# Reshaping a nanobody against an antibiotic biosynthesis monooxygenase

The target is an antibiotic biosynthesis monooxygenase from Rhodospirillaceae, possibly a single domain of it. The binder is a 116-residue nanobody.

Target sequence: MFVAMNRFKVLADQAPAFEAIWRGREGRLGRQPGFLSFHLLRGPAAEGHVLYVSHACWRTEADFEAWAHSEAFAAAHRNGGQTRALLSEGPQFEGFTVVLTEGEDGSA

Starting nanobody: EVQLQASGGGLVQAGGSLRLSCAASRSISGALRMGWYRQAPGKQRELVASILFSGSTYYPDSVKGRFAISRDNAENTVYLQMNSLKPEDTAVYYCNTFPSIDDEFWGQGTQVTVSS

Predicted structure:
């Protein structure tokens, strides 16, 4: 399993606007091969900003890479300029291979 | 903000080679995706190469085996090596980047003309 994360340092007074933009987006990942789940996470408030993380799980890194090369990826992100003004700095991408998974009741 | 400047276009005979360069105004290390597109007169813009943060590359069949994308993080530059050029490769070539999922930046185009 592969987890793709994008970190956003959102200006504190722009947090509601940031969330509204994300809620208004058409979700298209559910049709992508190997896509498992997506969450937009709100982190702690810090001086001047709130951390947000987009968190997407994929069955394999290869599935994520096939999507990231695709026109579906490019089309879904063509409006990125709408959020840029709401950030204190540009977003940061991080990708992770899952090495351990544990279920809610301790079972896999 | 990322500013991109593409260069290296020109006139070349069929079968020849060119290398395009795309210089970034800041670090491209860790950028999610860098890519090259082309647009011929009367045609839609098409992706011809992309490279991910991982080094994974993609090429459409029309250029696979002839084009190679690479990046030099120390120089903040992405290259497109174009070999065995054909008249059909004549187009304006553009580079772009997605530093992350929610940002896209484009460079200015550079003309490539392949004569028969």
């Amino acid at each position: 399993m592969f987890v793709a994360m994008n970190r956003f340092k959102v200006l504190a007074d722009q947090a509601p606007a940031f969330e509204a933009i994300w809620r208004g987006r058409e979700g298209r990942l559910g049709r992508q091969p190997g896509f498992l789940s997506f969450h937009l996470l709100r982190g702690p408030a810090a001086e001047g900003h709130v951390l947000y993380v987009s968190h997407a799980c994929w069955r394999t890194e290869a599935d994520f890479e096939a999507w990231a090369h695709s026109e579906a990826f490019a089309a879904a992100h063509r409006n990125g300029g709408q959020t840029r003004a709401l950030l204190s700095e540009g977003p940061q991408f991080e990708g992770f291979t899952v090495v351990l998974t544990e279920g809610e009741d301790g079972s896999a | 903000e990322v500013q991109l400047q593409a260069s290296g276009g020109g006139l070349v005979q069929a079968g020849g080679s060119l290398r395009l360069s795309c210089a970034a105004s800041r670090s491209i290390s860790g950028a999610l995706r860098m890519g090259w597109y082309r647009q011929a007169p009367g045609k839609q813009r098409e992706l011809v190469a992309s490279i991910l943060f991982s080094g994974s590359t993609y090429y459409p069949d029309s250029v696979k085996g002839r084009f190679a994308i690479s990046r030099d993080n120390a120089e903040n530059t992405v290259y497109l090596q174009m070999n065995s050029l054909k008249p059909e490769d004549t187009a304006v070539y553009y580079c772009n980047t997605f530093p992350s999922i929610d940002d896209e930046f484009w460079g200015q185009g550079t003309q490539v003309t392949v004569s028969s």

The site combines helices, strands and loops. The target's helices supply Phe64, Glu65, Ala68, His69, Phe73, His77 and Arg84, its strands add Asn6, Phe8 and Phe93, and a loop contributes Pro91. All three of the nanobody's binding loops, CDR1 to CDR3, take part. Residues are numbered sequentially along each chain, not by an antibody scheme.

Every structure and binding effect here is computed, not measured. Each variant makes one or more swaps in the current lead, the best design so far, and is compared with it.

## 1. L52F

Problem: The binder's Leu52, in CDR2, rests against the target's Glu65, Ala68 and His69. Should L52F count as a predicted downgrade from the starting design?

Solution: Yes, a large one, and the starting design stays. Phenylalanine reaches the same three residues, but the binder's Arg33 loses its contact with target Phe73 and two hydrogen bonds to the target backbone. Despite a few gains elsewhere, the ring probably takes up too much room.

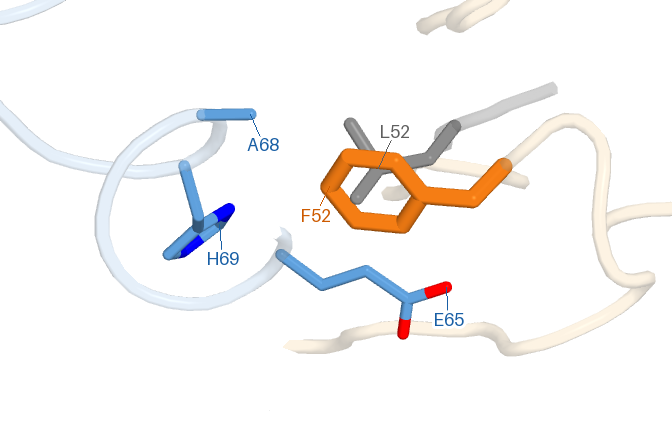
L52F beside target Glu65, Ala68 and His69, with the old side chain in gray, the new one in orange and target residues in blue. Here and below, any dashes link polar atoms that lie close in one sampled model; the text counts only contacts that most of the models share.

## 2. L32F

Problem: Leu32, in the binder's CDR1, sits against three target phenylalanines: Phe64, Phe73 and Phe93. Would L32F be worth keeping for predicted binding?

Solution: Yes, modelled binding improves, and this becomes the current lead. The ring keeps all three partners and adds target Ala68, plausibly filling the hydrophobic patch more completely. CDR3 contacts also shift: the binder's Ile101 gains target Phe73 but loses its backbone hydrogen bond to Asn6.

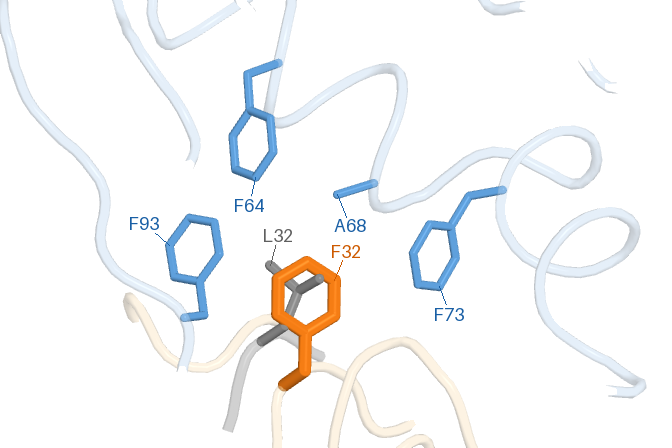
L32F with target Phe64, Ala68, Phe73 and Phe93.

## 3. T57L

Problem: The binder's Thr57, in CDR2, only grazes target His69. Is T57L predicted to bind worse than the current lead?

Solution: No, it is about equivalent, and the lead stands. Leucine makes the same glancing contact, so its extra hydrophobic surface seems to go unused.

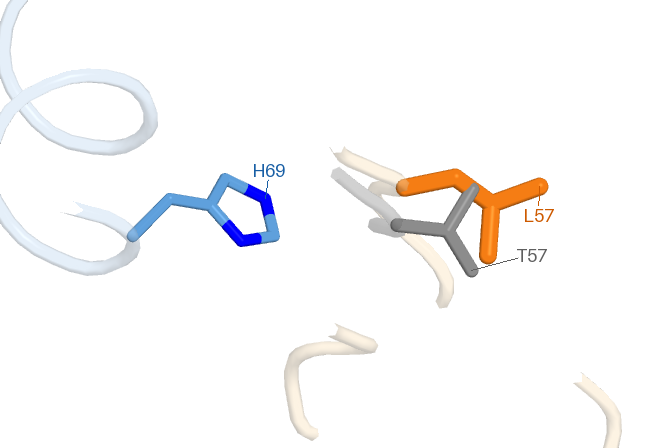
T57L near target His69.

## 4. S100A

Problem: In CDR3, the binder's Ser100 lies against target Pro91. Is S100A a predicted step down?

Solution: No, essentially a lateral move, and it is not adopted. Alanine still meets Pro91, which suggests that the serine hydroxyl contributes little.

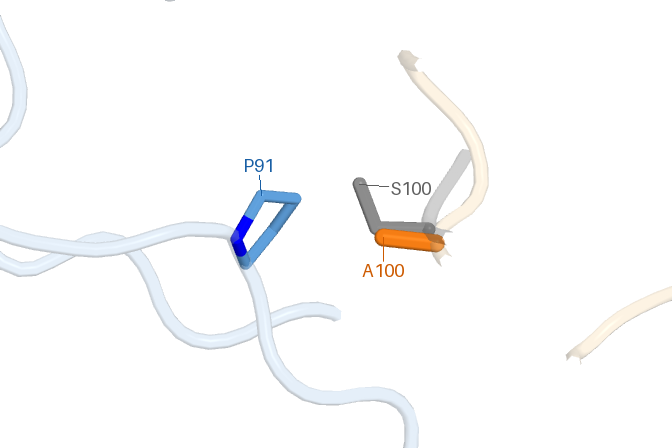
S100A next to target Pro91.

## 5. F32E

Problem: The binder's Phe32 touches target Phe64, Ala68, Phe73 and Phe93. Would F32E earn its place in the binding predictions?

Solution: No, predicted binding declines, so Phe32 stays. Glutamate trades all four contacts for hydrogen bonds to target Asn6 and His77. These probably cannot repay the lost packing and the cost of putting a charge among aromatic rings.

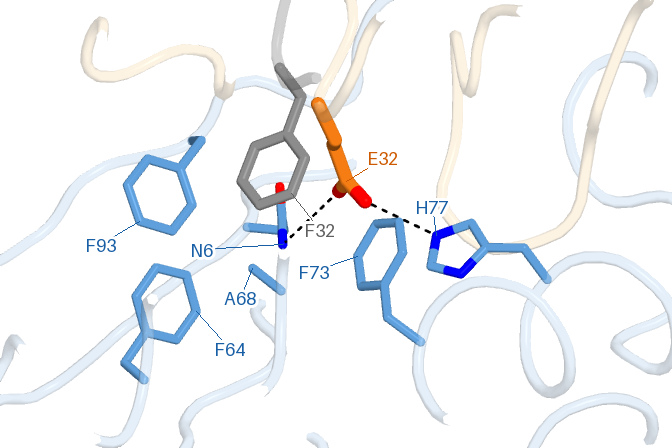
F32E with target Asn6, Phe64, Ala68, Phe73, His77 and Phe93.

## 6. S50Y/F98M/D102T

Problem: The binder's Ser50, in CDR2, hydrogen-bonds to target His69. In CDR3, Phe98 covers target Phe73, Ala74 and His77, while Asp102 touches Gly80 and Pro91 and shares a backbone hydrogen bond with Gly80. Is S50Y/F98M/D102T expected to bind worse than the current lead?

Solution: Yes, far worse, and the lead is unchanged. The variant has no reliably predicted binding position, so there are no new contacts to interpret. It enlarges a small polar residue, removes a ring and drops a charge all at once, and no single swap can be blamed.

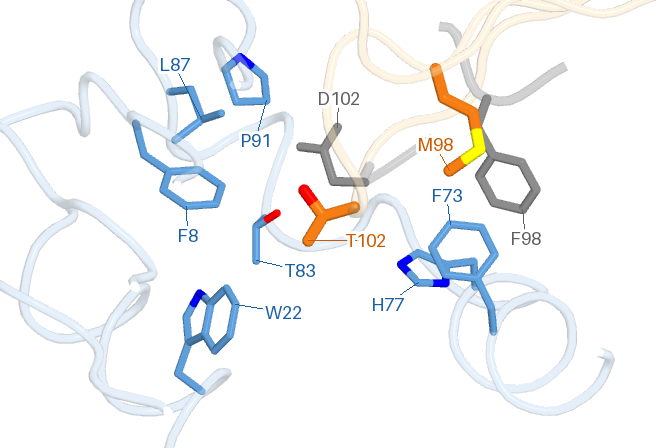
The D102T and F98M swaps, with target residues including Phe73, His77, Thr83 and Pro91.

## 7. L52H

Problem: The binder's Leu52 lies along target Glu65, Ala68 and His69. Should L52H be considered a predicted downgrade?

Solution: Yes, a steep one, so leucine stays. Histidine leaves those partners and meets target Phe64 and Phe93 instead. As with phenylalanine, a flat ring seems a poor substitute for branched leucine.

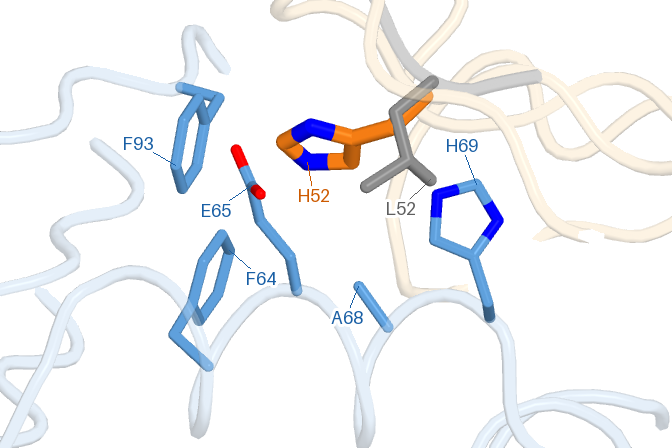
L52H with target Phe64, Glu65, Ala68, His69 and Phe93.

## 8. A31F/F98W/S100A

Problem: The binder's Ala31, in CDR1, has no lasting target contact. Its Phe98 lies on target Phe73, Ala74 and His77, and its Ser100 on Pro91. Would A31F/F98W/S100A be worth keeping for modelled binding?

Solution: Yes, predicted binding improves, and all three swaps enter the current lead. Trp98 keeps the old partners and extends to target Arg78. Ala100 still touches Pro91, and Phe31 finds no consistent partner.

The broader tryptophan ring is a tempting explanation, especially as S100A alone changes little. But neither F98W nor A31F is tested separately, so the credit belongs to the combination.

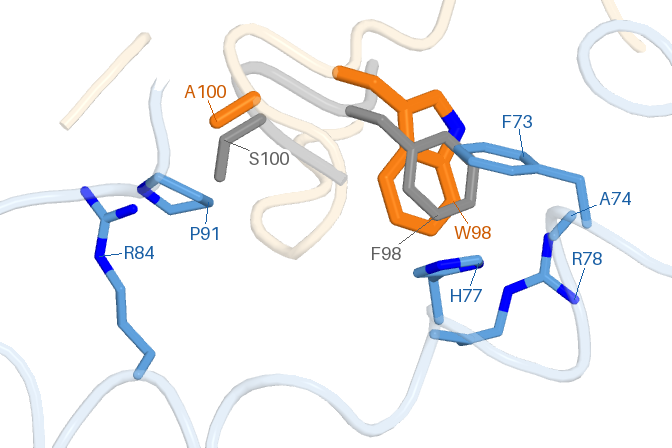
The F98W and S100A swaps, with target Phe73, Ala74, His77, Arg78, Arg84 and Pro91.

## 9. S56Y

Problem: Ser56, in the binder's CDR2, touches target Glu65 and hydrogen-bonds to His69 through both backbone and side chain. Is S56Y predicted to be a worse binder than the current lead?

Solution: Yes, much worse, and it is dropped. Tyrosine keeps the Glu65 contact and the backbone bond but loses the side-chain bond. Its hydroxyl, at the far end of a bulky ring, probably cannot sit where serine's does.

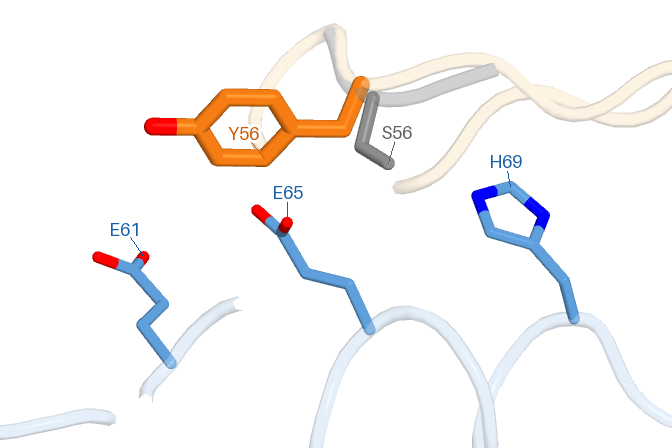
S56Y with target Glu61, Glu65 and His69.

## 10. F32L

Problem: The binder's Phe32 contacts target Phe64, Ala68, Phe73 and Phe93. Is F32L, which restores the starting residue, a predicted downgrade?

Solution: No, an upgrade, and it becomes the current lead. Leucine gives up Ala68 but holds the three phenylalanines. Meanwhile the binder's Phe53 gains target Phe2, and its Ile101 gains Phe8 and Trp22.

This reverses the preference seen in variant 2. With Phe31, Trp98 and Ala100 now present, the smaller residue may let the loops settle more closely. The better hydrophobic side chain here appears to depend on the rest of the binder.

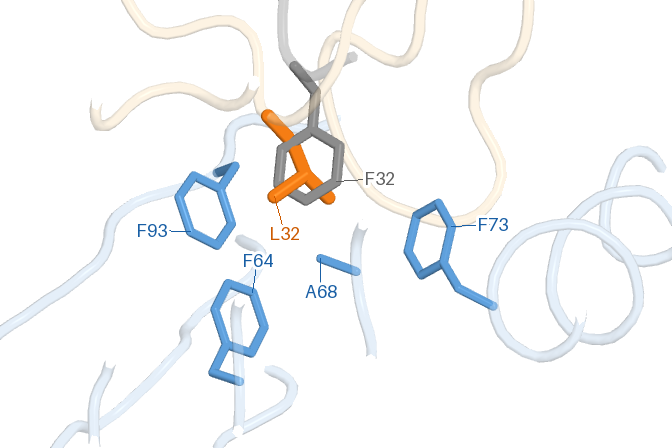
F32L with target Phe64, Ala68, Phe73 and Phe93.

## 11. T57L

Problem: The binder's Thr57 still just brushes target His69. In this updated lead, would T57L be worth keeping for predicted binding?

Solution: Not especially; modelled binding barely changes, and threonine stays. Leucine again only skims His69. The binder's Asp102 loses a hydrogen bond to target His77, with no evident cost.

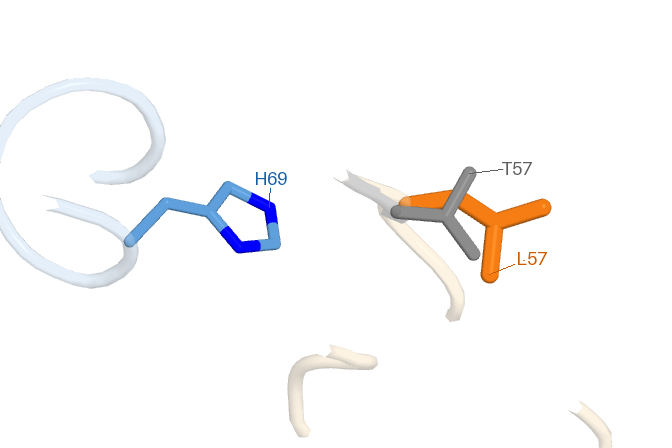
T57L beside target His69.

## 12. D103Y

Problem: Asp103, in the binder's CDR3, forms a salt bridge with target Arg84 and touches Pro91. Is D103Y expected to bind worse than the current lead?

Solution: No, about equally well, and the lead holds. Tyrosine lies against target Arg84, Gly90 and Pro91. That wider packing may offset the loss of the salt bridge and of contacts made by the binder's Asp102 and Glu104.

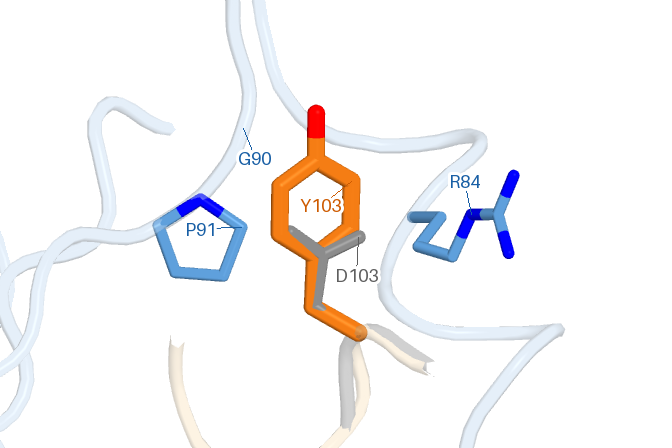
D103Y with target Arg84, Gly90 and Pro91.

## 13. S54N

Problem: The binder's Ser54, in CDR2, hydrogen-bonds to target Glu65. Should S54N count as a predicted downgrade?

Solution: No, a sideways move, so serine stays. Asparagine bonds to both Glu61 and Glu65 on the target, and the binder's Ser56 gains a bond to Glu65. The extra bonds may bring little because they merely replace bonds to water.

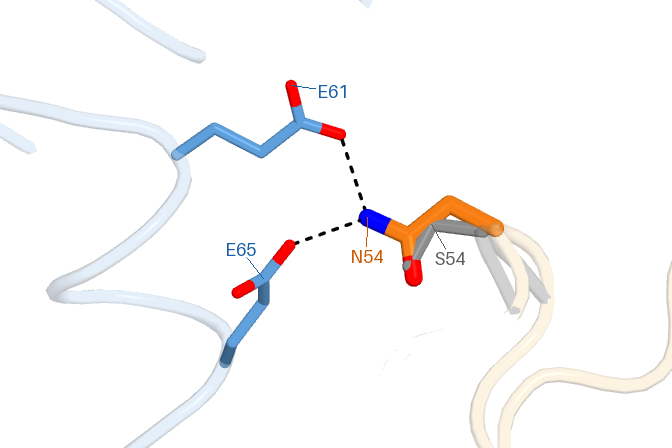
S54N with target Glu61 and Glu65.

## 14. I101Y

Problem: Ile101, in the binder's CDR3, nestles among target Asn6, Phe8, Trp22, Phe73 and His77, with a backbone hydrogen bond to Asn6. Would I101Y be worth adopting for predicted binding?

Solution: Not particularly; the prediction hardly moves, and isoleucine remains. Tyrosine keeps the backbone bond and most partners, exchanging target Phe8 for Trp67. This largely aromatic pocket seems to accept either side chain.

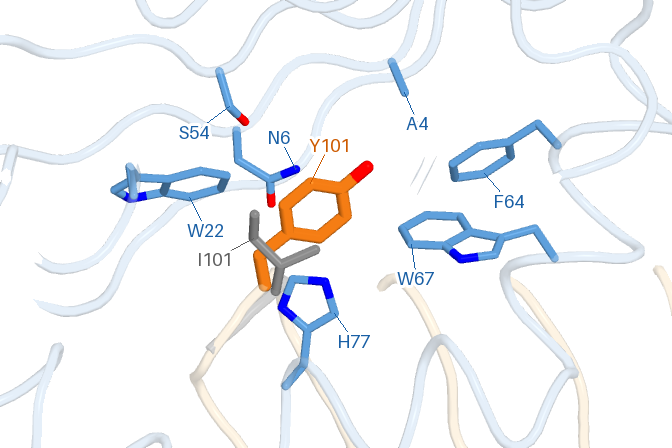
I101Y with target residues including Asn6, Trp22, Trp67 and His77.

## 15. T57I

Problem: The binder's Thr57 makes only marginal contact with target His69. Is T57I predicted to bind worse than the current lead?

Solution: No, it is comparable, and the lead carries on. Isoleucine is just as marginal, and the binder's Glu104 loses its backbone hydrogen bond to target Arg84 without apparent penalty. Position 57 probably lies too far toward the edge to matter much.

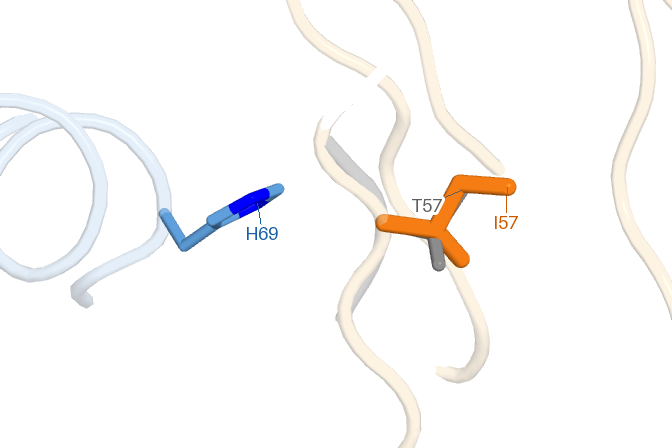
T57I near target His69.

## 16. A100W

Problem: The binder's Ala100 fits against target Pro91, Gln92 and Phe93. Is A100W a predicted downgrade?

Solution: Yes, a large one, so alanine stays. Tryptophan keeps Pro91 but otherwise turns to target Phe8 and Thr83. Next door, the binder's Ile101 loses its packing with Asn6 and Phe8 and its backbone bond to Asn6. A space that suits serine or alanine probably cannot take this much bulk without displacing the loop.

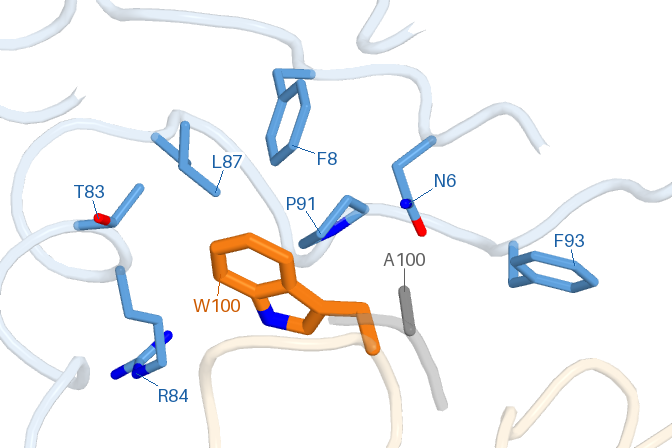
A100W with target residues including Asn6, Phe8, Thr83, Pro91 and Phe93.

## 17. L52R

Problem: The binder's Leu52 sits against target Ala68 and His69 and the acidic Glu65. Would L52R be worth keeping for modelled binding?

Solution: No, predicted binding falls sharply, and the lead is retained. Arginine keeps all three partners, adds target Phe64 and forms a salt bridge with Glu65. The binder's Arg33 gains another with target Glu71, but its Phe53 loses Phe2 and Phe64.

The contacts alone do not explain so large a drop. Since phenylalanine, histidine and arginine all fare badly, leucine's compact, nonpolar shape is probably what matters.

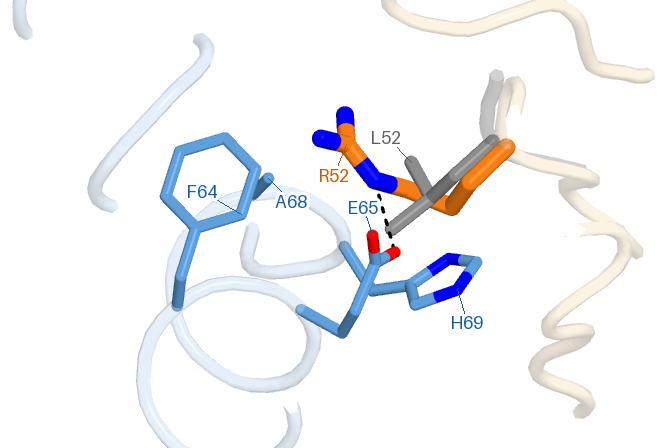
L52R with target Phe64, Glu65, Ala68 and His69.

## 18. R33T

Problem: Arg33, in the binder's CDR1, hydrogen-bonds to the target backbone at Ala68, His69 and Ser70, and leans on Phe73. Is R33T expected to bind worse than the current lead?

Solution: No, it is roughly equivalent, and arginine stays. Threonine keeps only the Phe73 contact, while the binder's Trp98 gains a hydrogen bond to the backbone of target His77. Arginine's bonds may be worth less than they look, so their loss is unlikely to be the whole story in variant 1.

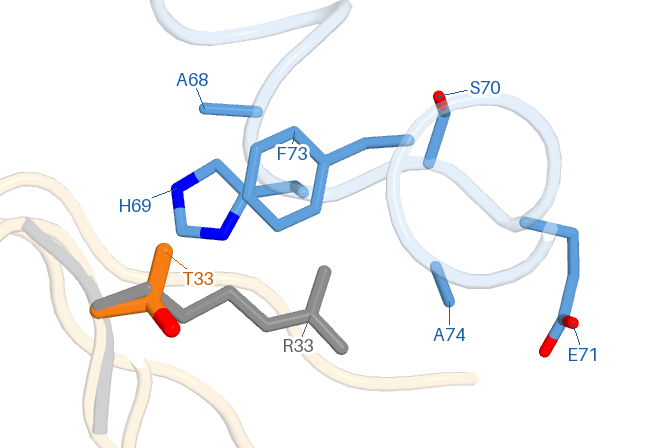
R33T with target residues including Ala68, His69, Ser70 and Phe73.

## 19. I51V

Problem: The binder's Ile51, in CDR2, scarcely reaches target His69. Should I51V be considered a predicted downgrade?

Solution: No, essentially a lateral move, and it is not adopted. Valine is equally peripheral, so trimming one carbon seems to leave the interface undisturbed.

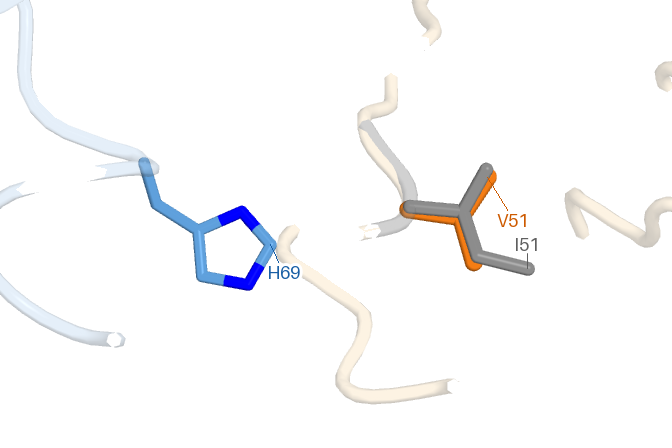
I51V near target His69.

## What this target wants from a binder

The best design is variant 10, which differs from the start by A31F/F98W/S100A. Its predicted binding is far better than the starting nanobody's, and its interface is modelled with confidence.

Final nanobody: EVQLQASGGGLVQAGGSLRLSCAASRSISGFLRMGWYRQAPGKQRELVASILFSGSTYYPDSVKGRFAISRDNAENTVYLQMNSLKPEDTAVYYCNTWPAIDDEFWGQGTQVTVSS

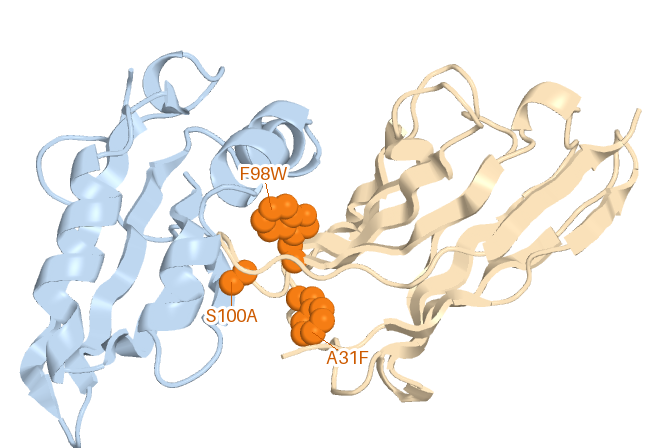
The whole final complex, with the target in pale blue, the binder in pale orange and the side chains that differ from the start as orange spheres.

The predictions favor a hydrophobic center. Binder position 32 needs a nonpolar side chain against target Phe64, Phe73 and Phe93, with leucine preferred in the final setting and Phe53 sharing the patch. Position 101 fills the pocket by target Asn6 and Trp22 with either isoleucine or tyrosine. Trp98 spans target Phe73 to Arg78, though its benefit is seen only alongside Phe31 and Ala100.

Around that center, the predictions favor close fit: leucine at binder position 52 against the target's helix, serine at 56 to bond with His69, and a small residue at 100 beside Pro91. In the final model, the binder's Asp102, Asp103 and Glu104 pair with target Arg25, Arg84 and Arg78, although tyrosine serves about as well at 103. Binder positions 33, 51, 54 and 57 tolerate the swaps tried without predicted gain.

The predictions argue against glutamate at binder position 32, rings or arginine at 52, bulky aromatics at 56 or 100, and the S50Y/F98M/D102T combination. Extra hydrogen bonds and salt bridges do not reliably improve modelled binding here, while side chains that fit the available space appear to count for more.